The target is a putative glutathione-dependent formaldehyde-activating enzyme (GFA) from Betaproteobacteria.

Target sequence: MLTGGCLCGAVRYRFTGTPSRVSYCHCSQCRRFTGAPVFAAALVARETLVVEGEPREYRSSRHGIRQFCGTCGSSLFFAFDTRADQIEILLGTLDDAADVVPTFHGFDAARIPWFDVKDDLPRHAAMP

Starting nanobody, numbered sequentially: EVQLVESGGGQVETGGSLRLSCQASGSIDEIDLMAWFRQRPGKEREFVATINIDDDFTTYGSSVKGRFTISRDNAKSTVYLQMNSLKPEDTAVYYCYAFLTYSESWGQGTQVTVSS

Computed backbone of the complex, before any changes:
């Protein structure tokens, strides 16, 4: 079981099970959502996630919904409304992220040139 | 499935302009975002521009910002790339791209050559 939450504690979560995907995304929307040079998240079954508190939502695209804490602004989740069974948890909001390790880079063609993680992971120009 | 067909490539002199078109067909109502990428000779494919289908929010790569404009028509089936103030380093194969929920489609590419 893994736990996490926003900076101020108004939104907390826990989840069980194994993420089906853990990845970096370098696209512009993801970078603006996090305020960091890269987005990193774990894709989990929504049924395994319990959230306490009420994050705010922003519809960032036709199907994409980004969730964040309305009090402190922490970016927490990303989901597609066409895939109600899945949700991405931003790795930076985990209490302990040591064993939740990305396995590839998405949208590497949009990567900021000065930000280059030193790894041997697969890098996809867009999505794999 | 979505199929993408680019057109409008060709040869132009430095300082000139070209307009690329990308026509999407198939399950186009599933498209979340469309984009242009390019591959310059001897280089990896790189990001050029994106457009969100629902609100037309656009983003650009730093090397093209201010010179290129991505847009789409009201039918939401064709996306354009207006390329102005072209430079020899803009010579590349330009690819249309569509992102669907957790899947993607690529066009076959159209060549743009900018002569000095």
């Amino acid at each position: 079981m893994l736990t996490g939450g926003c900076l101020c504690g108004a939104v907390r979560y826990r989840f069980t099970g194994t993420p089906s995907r853990v990845s970096y995304c370098h696209c512009s929307q993801c970078r603006r959502f996090t305020g960091a040079p890269v987005f990193a998240a774990a894709l989990v079954a929504r049924e395994t996630l319990v959230v306490e508190g009420e994050p705010r939502e922003y519809r960032s695209s036709r199907h994409g919904i980004r969730q964040f804490c309305g009090t402190c602004g922490s970016s927490l989740f990303f989901a597609f409304d066409t895939r109600a069974d899945q949700i991405e948890i931003l790795l930076g909001t985990l209490d302990d992220a040591a064993d939740v390790v990305p396995t590839f880079h998405g949208f590497d063609a949009a990567r900021i040139p000065w930000f280059d993680v030193k790894d041997d992971l697969p890098r996809h120009a867009a999505m794999p | 499935e979505v199929q993408l067909v680019e057109s409008g490539g060709g040869q132009v002199e430095t300082g000139g302009s070209l307009r690329l078109s990308c026509q999407a067909s198939g399950s186009i109502d599933e498209i979340d975002l469309m984009a242009w990428f390019r591959q310059r000779p001897g280089k990896e494919r790189e990001f050029v521009a994106t457009i969100n289908i629902d609100d037309d929010f656009t983003t650009y790569g730093s090397s093209v910002k201010g010179r290129f404009t991505i847009s789409r028509d009201n039918a939401k089936s064709t996306v354009y790339l207006q390329m102005n103030s072209l430079k020899p380093e803009d010579t590349a194969v330009y690819y249309c791209y569509a992102f669907l929920t957790y899947s993607e489609s690529w066009g076959q590419g159209t060549q743009v050559t900018v002569s000095s």

All structures and changes in binding described here are computational predictions, not measurements.

The nanobody variant D32E/I53N ranks lower than the starting sequence. Neither molecule can be placed reliably on the target, so contacts cannot explain the effect of these CDR1 and CDR2 mutations. The starting sequence remains the parent.

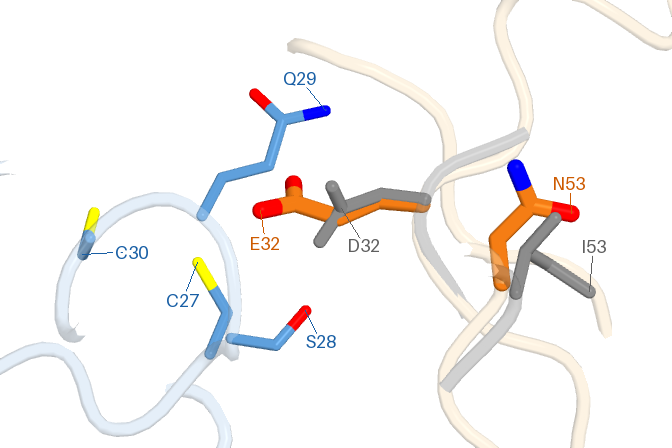
D32E/I53N near target C27, S28, Q29 and C30, with the old binder overlaid on the new pose, old side chains in gray, new ones in orange and target residues in blue. These views use one predicted model apiece and draw its polar contacts as dashes; the description keeps to bonds found in a majority of the models.

With E104G in CDR3, predicted affinity increases sharply. The nanobody now adopts a credible pose, although G104 itself only grazes target P128. Removing a charged side chain, or freeing the backbone, may let the loop settle beside the target's C-terminal segment. This variant becomes the parent sequence.

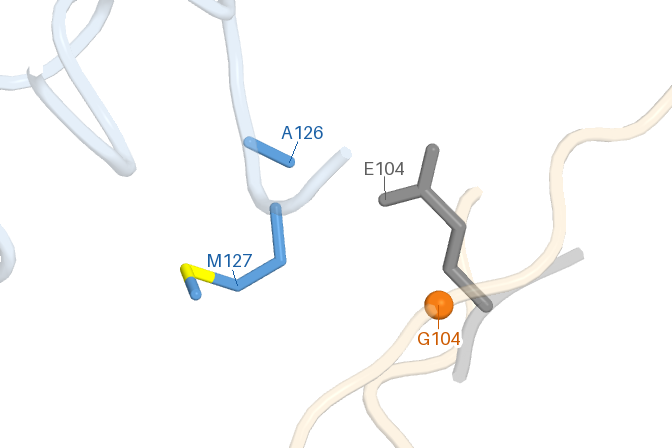
E104G beside target A126 and M127.

D32H/G104L is predicted to be strongly deleterious and is discarded. In the parent, D32 hydrogen-bonds to target S61 and the backbone of R62 and H63, and rests against F80. The variant has no reliable pose. Losing a carboxylate suited to this loop and adding bulk at 104 are both plausible causes.

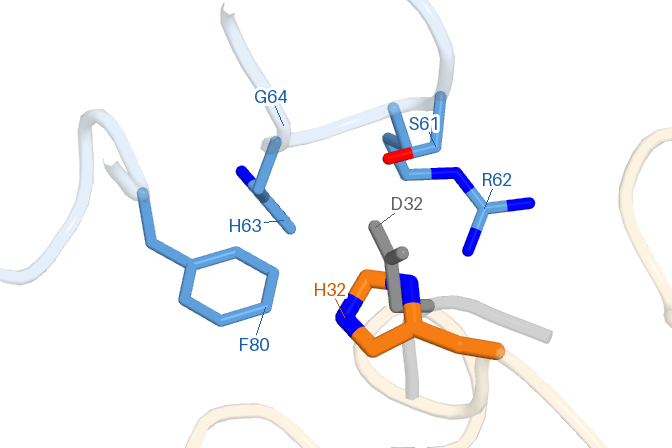
D32H with target S61, R62, H63, G64 and F80.

Computed binding goes up with I53M/S103G. M53 lies against target R62 as the isoleucine did, while G103 keeps only a faint contact with P128. Nanobody Y102 actually loses interactions with target R21, L43 and F80, so the contacts do not account for the gain. Both mutations are carried forward.

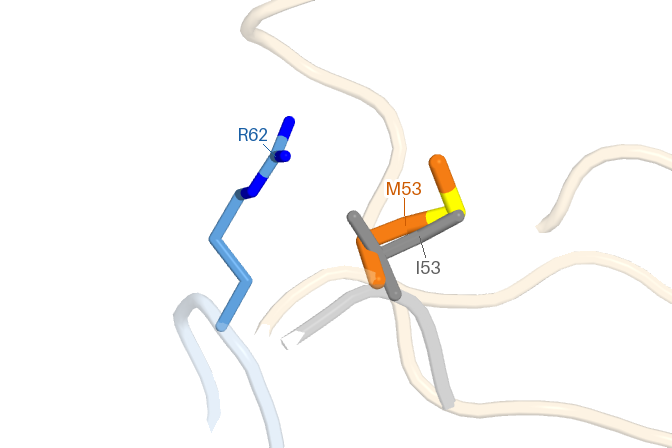
I53M next to target R62.

D55G/Y102W is expected to reduce affinity. Tryptophan meets target R21, L43, F80, R83 and E88, where tyrosine had only brushed R83. In CDR2, however, G55 gives up a marginal contact with target S60, and M53 leaves R62. Broader contact at one position does not ensure a better design, and the parent is kept.

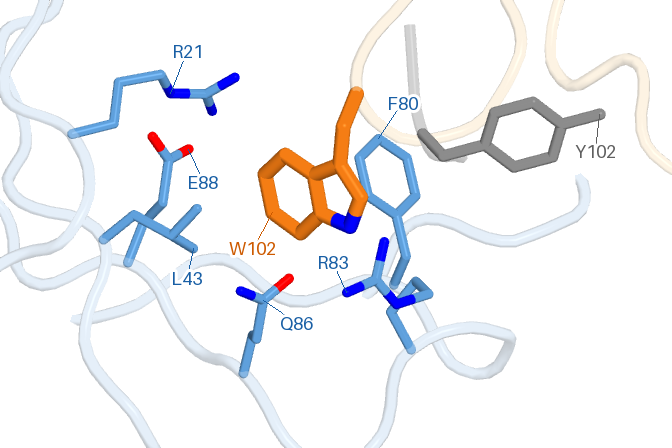
Y102W among target R21, L43, F80, R83, Q86 and E88.

E30L/F99L/T101G is predicted to be beneficial. In CDR1, L30 settles against target T82, replacing a glutamate that hardly reached H63. L99 retains target F80 and M127 but releases F107, and G101 gives up threonine's contacts with H63 and R83, staying only loosely near F80. Meanwhile, Y102 regains target L43 and hydrogen bonds to R21 and the F80 backbone. Smaller CDR3 neighbors may give the tyrosine room, although no mutation can be credited individually. This variant is the new parent sequence.

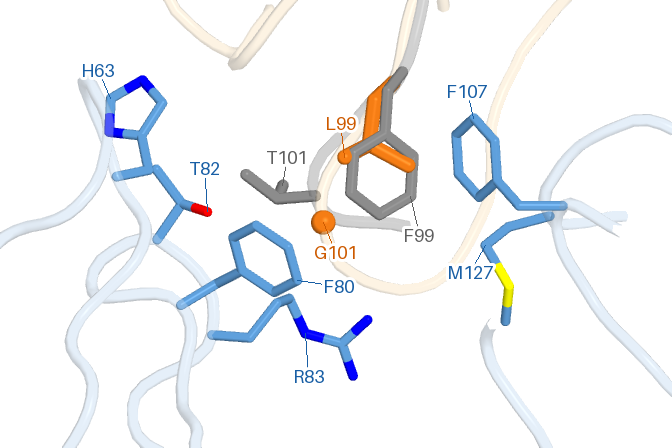
F99L and T101G with target H63, F80, T82, R83, F107 and M127.

Predicted affinity decreases with Y97I, which is not retained. Y97, at the base of CDR3, lies against target A126 and hydrogen-bonds to the M127 backbone, whereas isoleucine offers only nonpolar contact with M127. Further along, L99 loses target F80, and Y102 loses its bonds to the F80 and Q86 backbone. The tyrosine's reach and hydroxyl therefore seem to help position the whole loop.

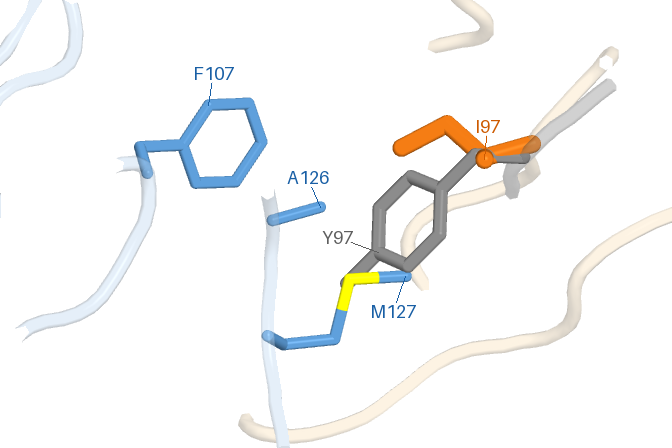
Y97I near target F107, A126 and M127.

The variant D55T/Y102N ranks far lower than the parent and is dropped. N102 keeps a backbone hydrogen bond to target R21 and bonds to Q86, but lacks the ring that spanned L43, F80, R83 and E88. T55 remains peripheral, while nearby D54 loses its salt bridge to target R62, and nanobody R72 approaches that like charge. Either region could contribute to the decline.

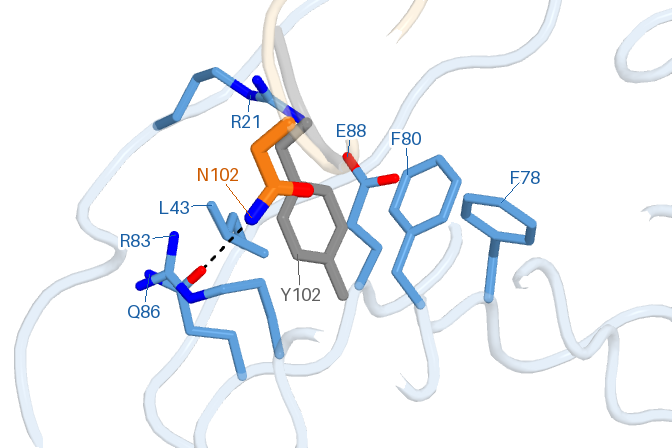
Y102N with target R21, L43, F78, F80, R83, Q86 and E88.

For L30I/F57P, computed binding goes down. Isoleucine preserves the contact with target T82, but proline abandons Q29 and R32, the helical target residues against which F57 rests. N52, also in CDR2, loses its hydrogen bonds to target Q29 and S60. This suggests a disturbed CDR2, and the parent stands.

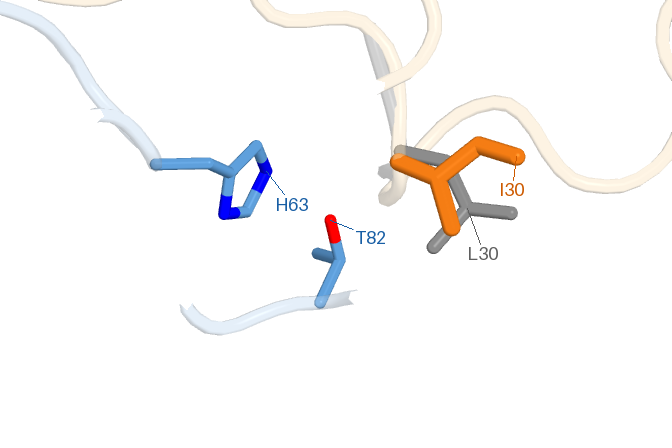
L30I beside target H63 and T82.

L30E/M53I/G103S, which restores starting residues, is expected to reduce affinity greatly. E30 trades contact with target T82 for a salt bridge to R83, I53 sits more closely against R62, and S103 stays marginal. Elsewhere, D32 loses its bond to target G64, and framework residues F37 and F47 lose target F107 and A110, respectively. The new salt bridge apparently cannot offset these shifts, and the reversions are rejected.

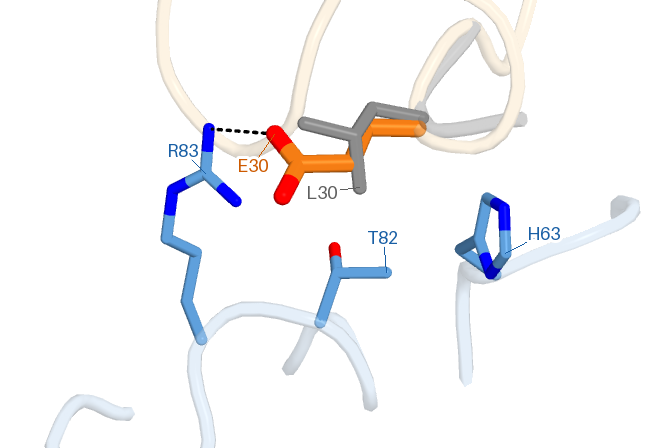
L30E with target H63, T82 and R83.

With L30N/D32S/T59Q, predicted affinity decreases steeply. N30 only skims target H63 and T82, and S32 makes none of the aspartate's hydrogen bonds to the S61–G64 loop, probably because it is shorter and uncharged. Q59 gains a hydrogen bond to target S28, which threonine simply leaned on, but N52 loses its bonds to Q29 and S60. The parent is unchanged.

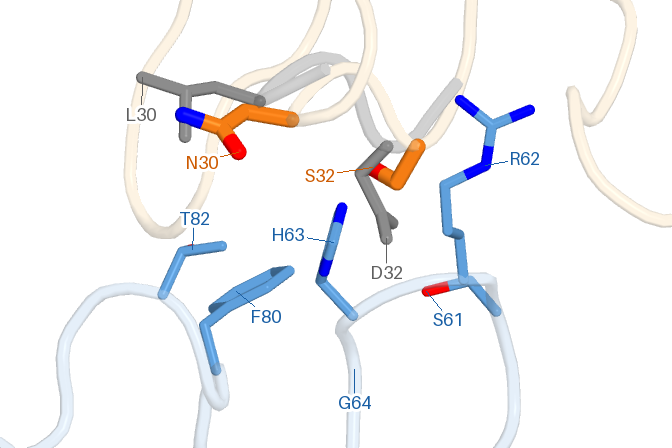
D32S and L30N with target S61, R62, H63, G64, F80 and T82.

I28V/G103S/G104Q ranks much lower and is set aside. V28 gains a backbone hydrogen bond to target R62, S103 remains peripheral, and Q104 bonds to the backbone of M127 and P128, which glycine scarcely reached. Yet F37 loses target F107 and A126, and the salt bridge from D54 to R62 breaks. Replacing the CDR3 glycines may shift the nanobody at the expense of more valuable interactions.

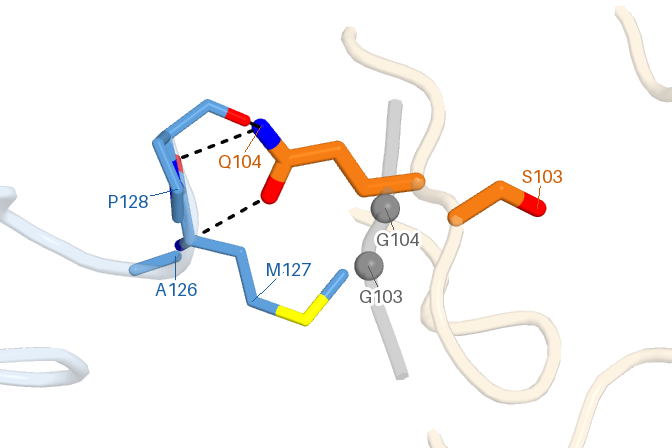
G104Q and G103S beside target A126, M127 and P128.

Computed binding goes down substantially with L33F/F57L, so neither mutation is kept. F33 reaches target F107, whereas L33 only brushed Q29. L57, however, fails to hold target Q29 and R32, and N52 again loses its hydrogen bonds. A flat ring may suit these long polar side chains better than leucine does, though the added bulk at 33 could also be responsible.

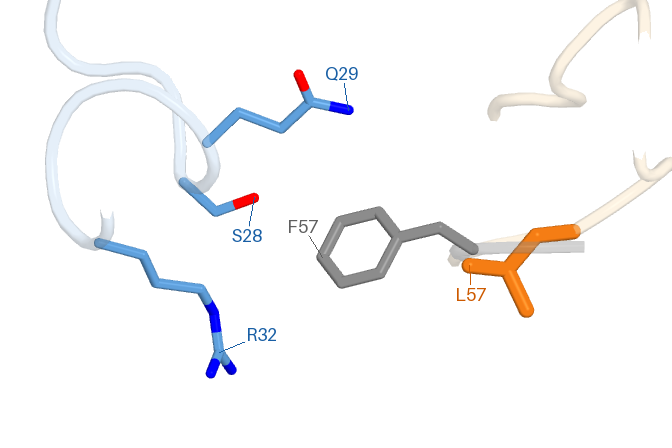
F57L near target S28, Q29 and R32.

I31D/Y97L/G103Y is predicted to be highly deleterious and is also discarded. It puts a charge where I31 lightly met target R62 and H63, removes the hydroxyl of Y97, and places a large ring beside target M127 and P128. No dependable pose remains, so these effects cannot be separated.

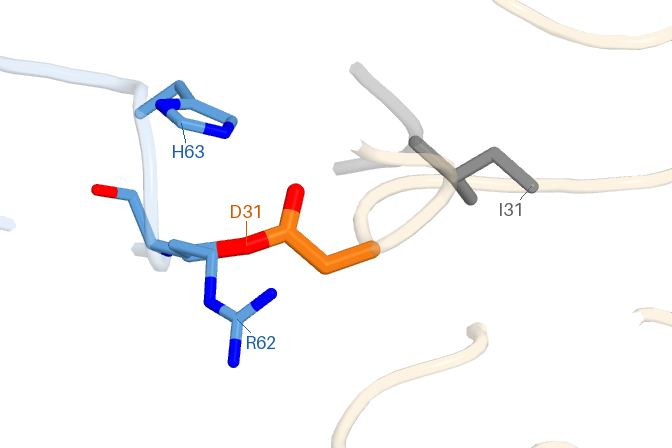
I31D next to target R62 and H63.

F57Y/G104I is expected to reduce affinity markedly, leaving the parent in place. Y57 leaves target Q29 and R32 and merely grazes S28, while I104 makes little contact with P128. D32 loses its bonds to target S61, R62 and G64. Either the added hydroxyl or the branched residue at 104 may displace the nanobody.

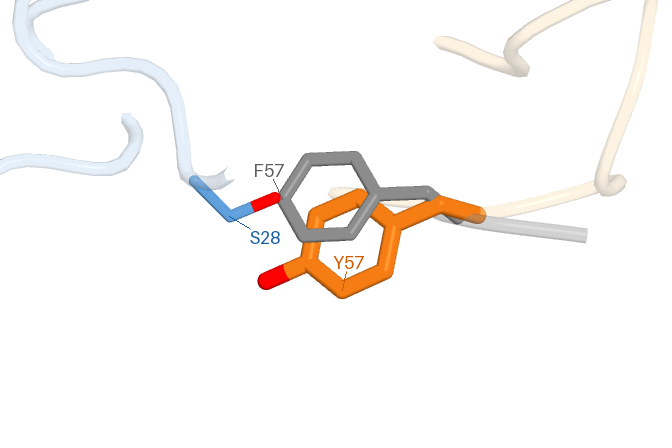
F57Y near target S28, with the old binder overlaid on the new pose.

The best design is thus E30L/I53M/F99L/T101G/S103G/E104G, which ranks far higher than the starting nanobody and has a confidently predicted interface.

Its sequence is: EVQLVESGGGQVETGGSLRLSCQASGSIDLIDLMAWFRQRPGKEREFVATINMDDDFTTYGSSVKGRFTISRDNAKSTVYLQMNSLKPEDTAVYYCYALLGYGGSWGQGTQVTVSS

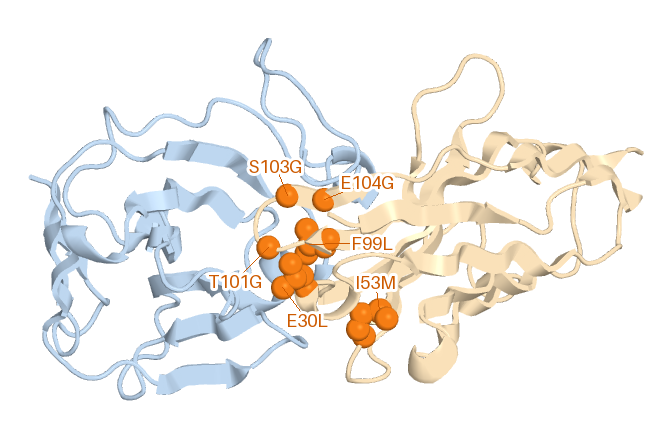
The final complex, with the target in pale blue, the nanobody in pale orange and side chains that differ from the start as orange spheres.

Against this target, the predictions favor aspartate at nanobody position 32 to hydrogen-bond with the target's S61–G64 loop, supported by N52 and by the salt bridge from D54 to target R62. They favor leucine at 30 against target T82, phenylalanine at 57 against target Q29 and R32, and tyrosine at 102 across the surface around target L43 and F80. The target's C-terminal segment is held by Y97 and L99, together with the framework aromatics F37 and W106, while F47 covers target A109 and A110.

Glycine is preferred at 104 and accompanies the gains at 101 and 103, suggesting that CDR3 needs compactness or flexibility there. The models argue against larger residues at 103 and 104, against replacing D32, F57, Y97 or Y102, and against gaining a local contact at the cost of others. Only E104G and Y97I were tested alone, so the remaining preferences are inferred from combined mutations and modelled contacts.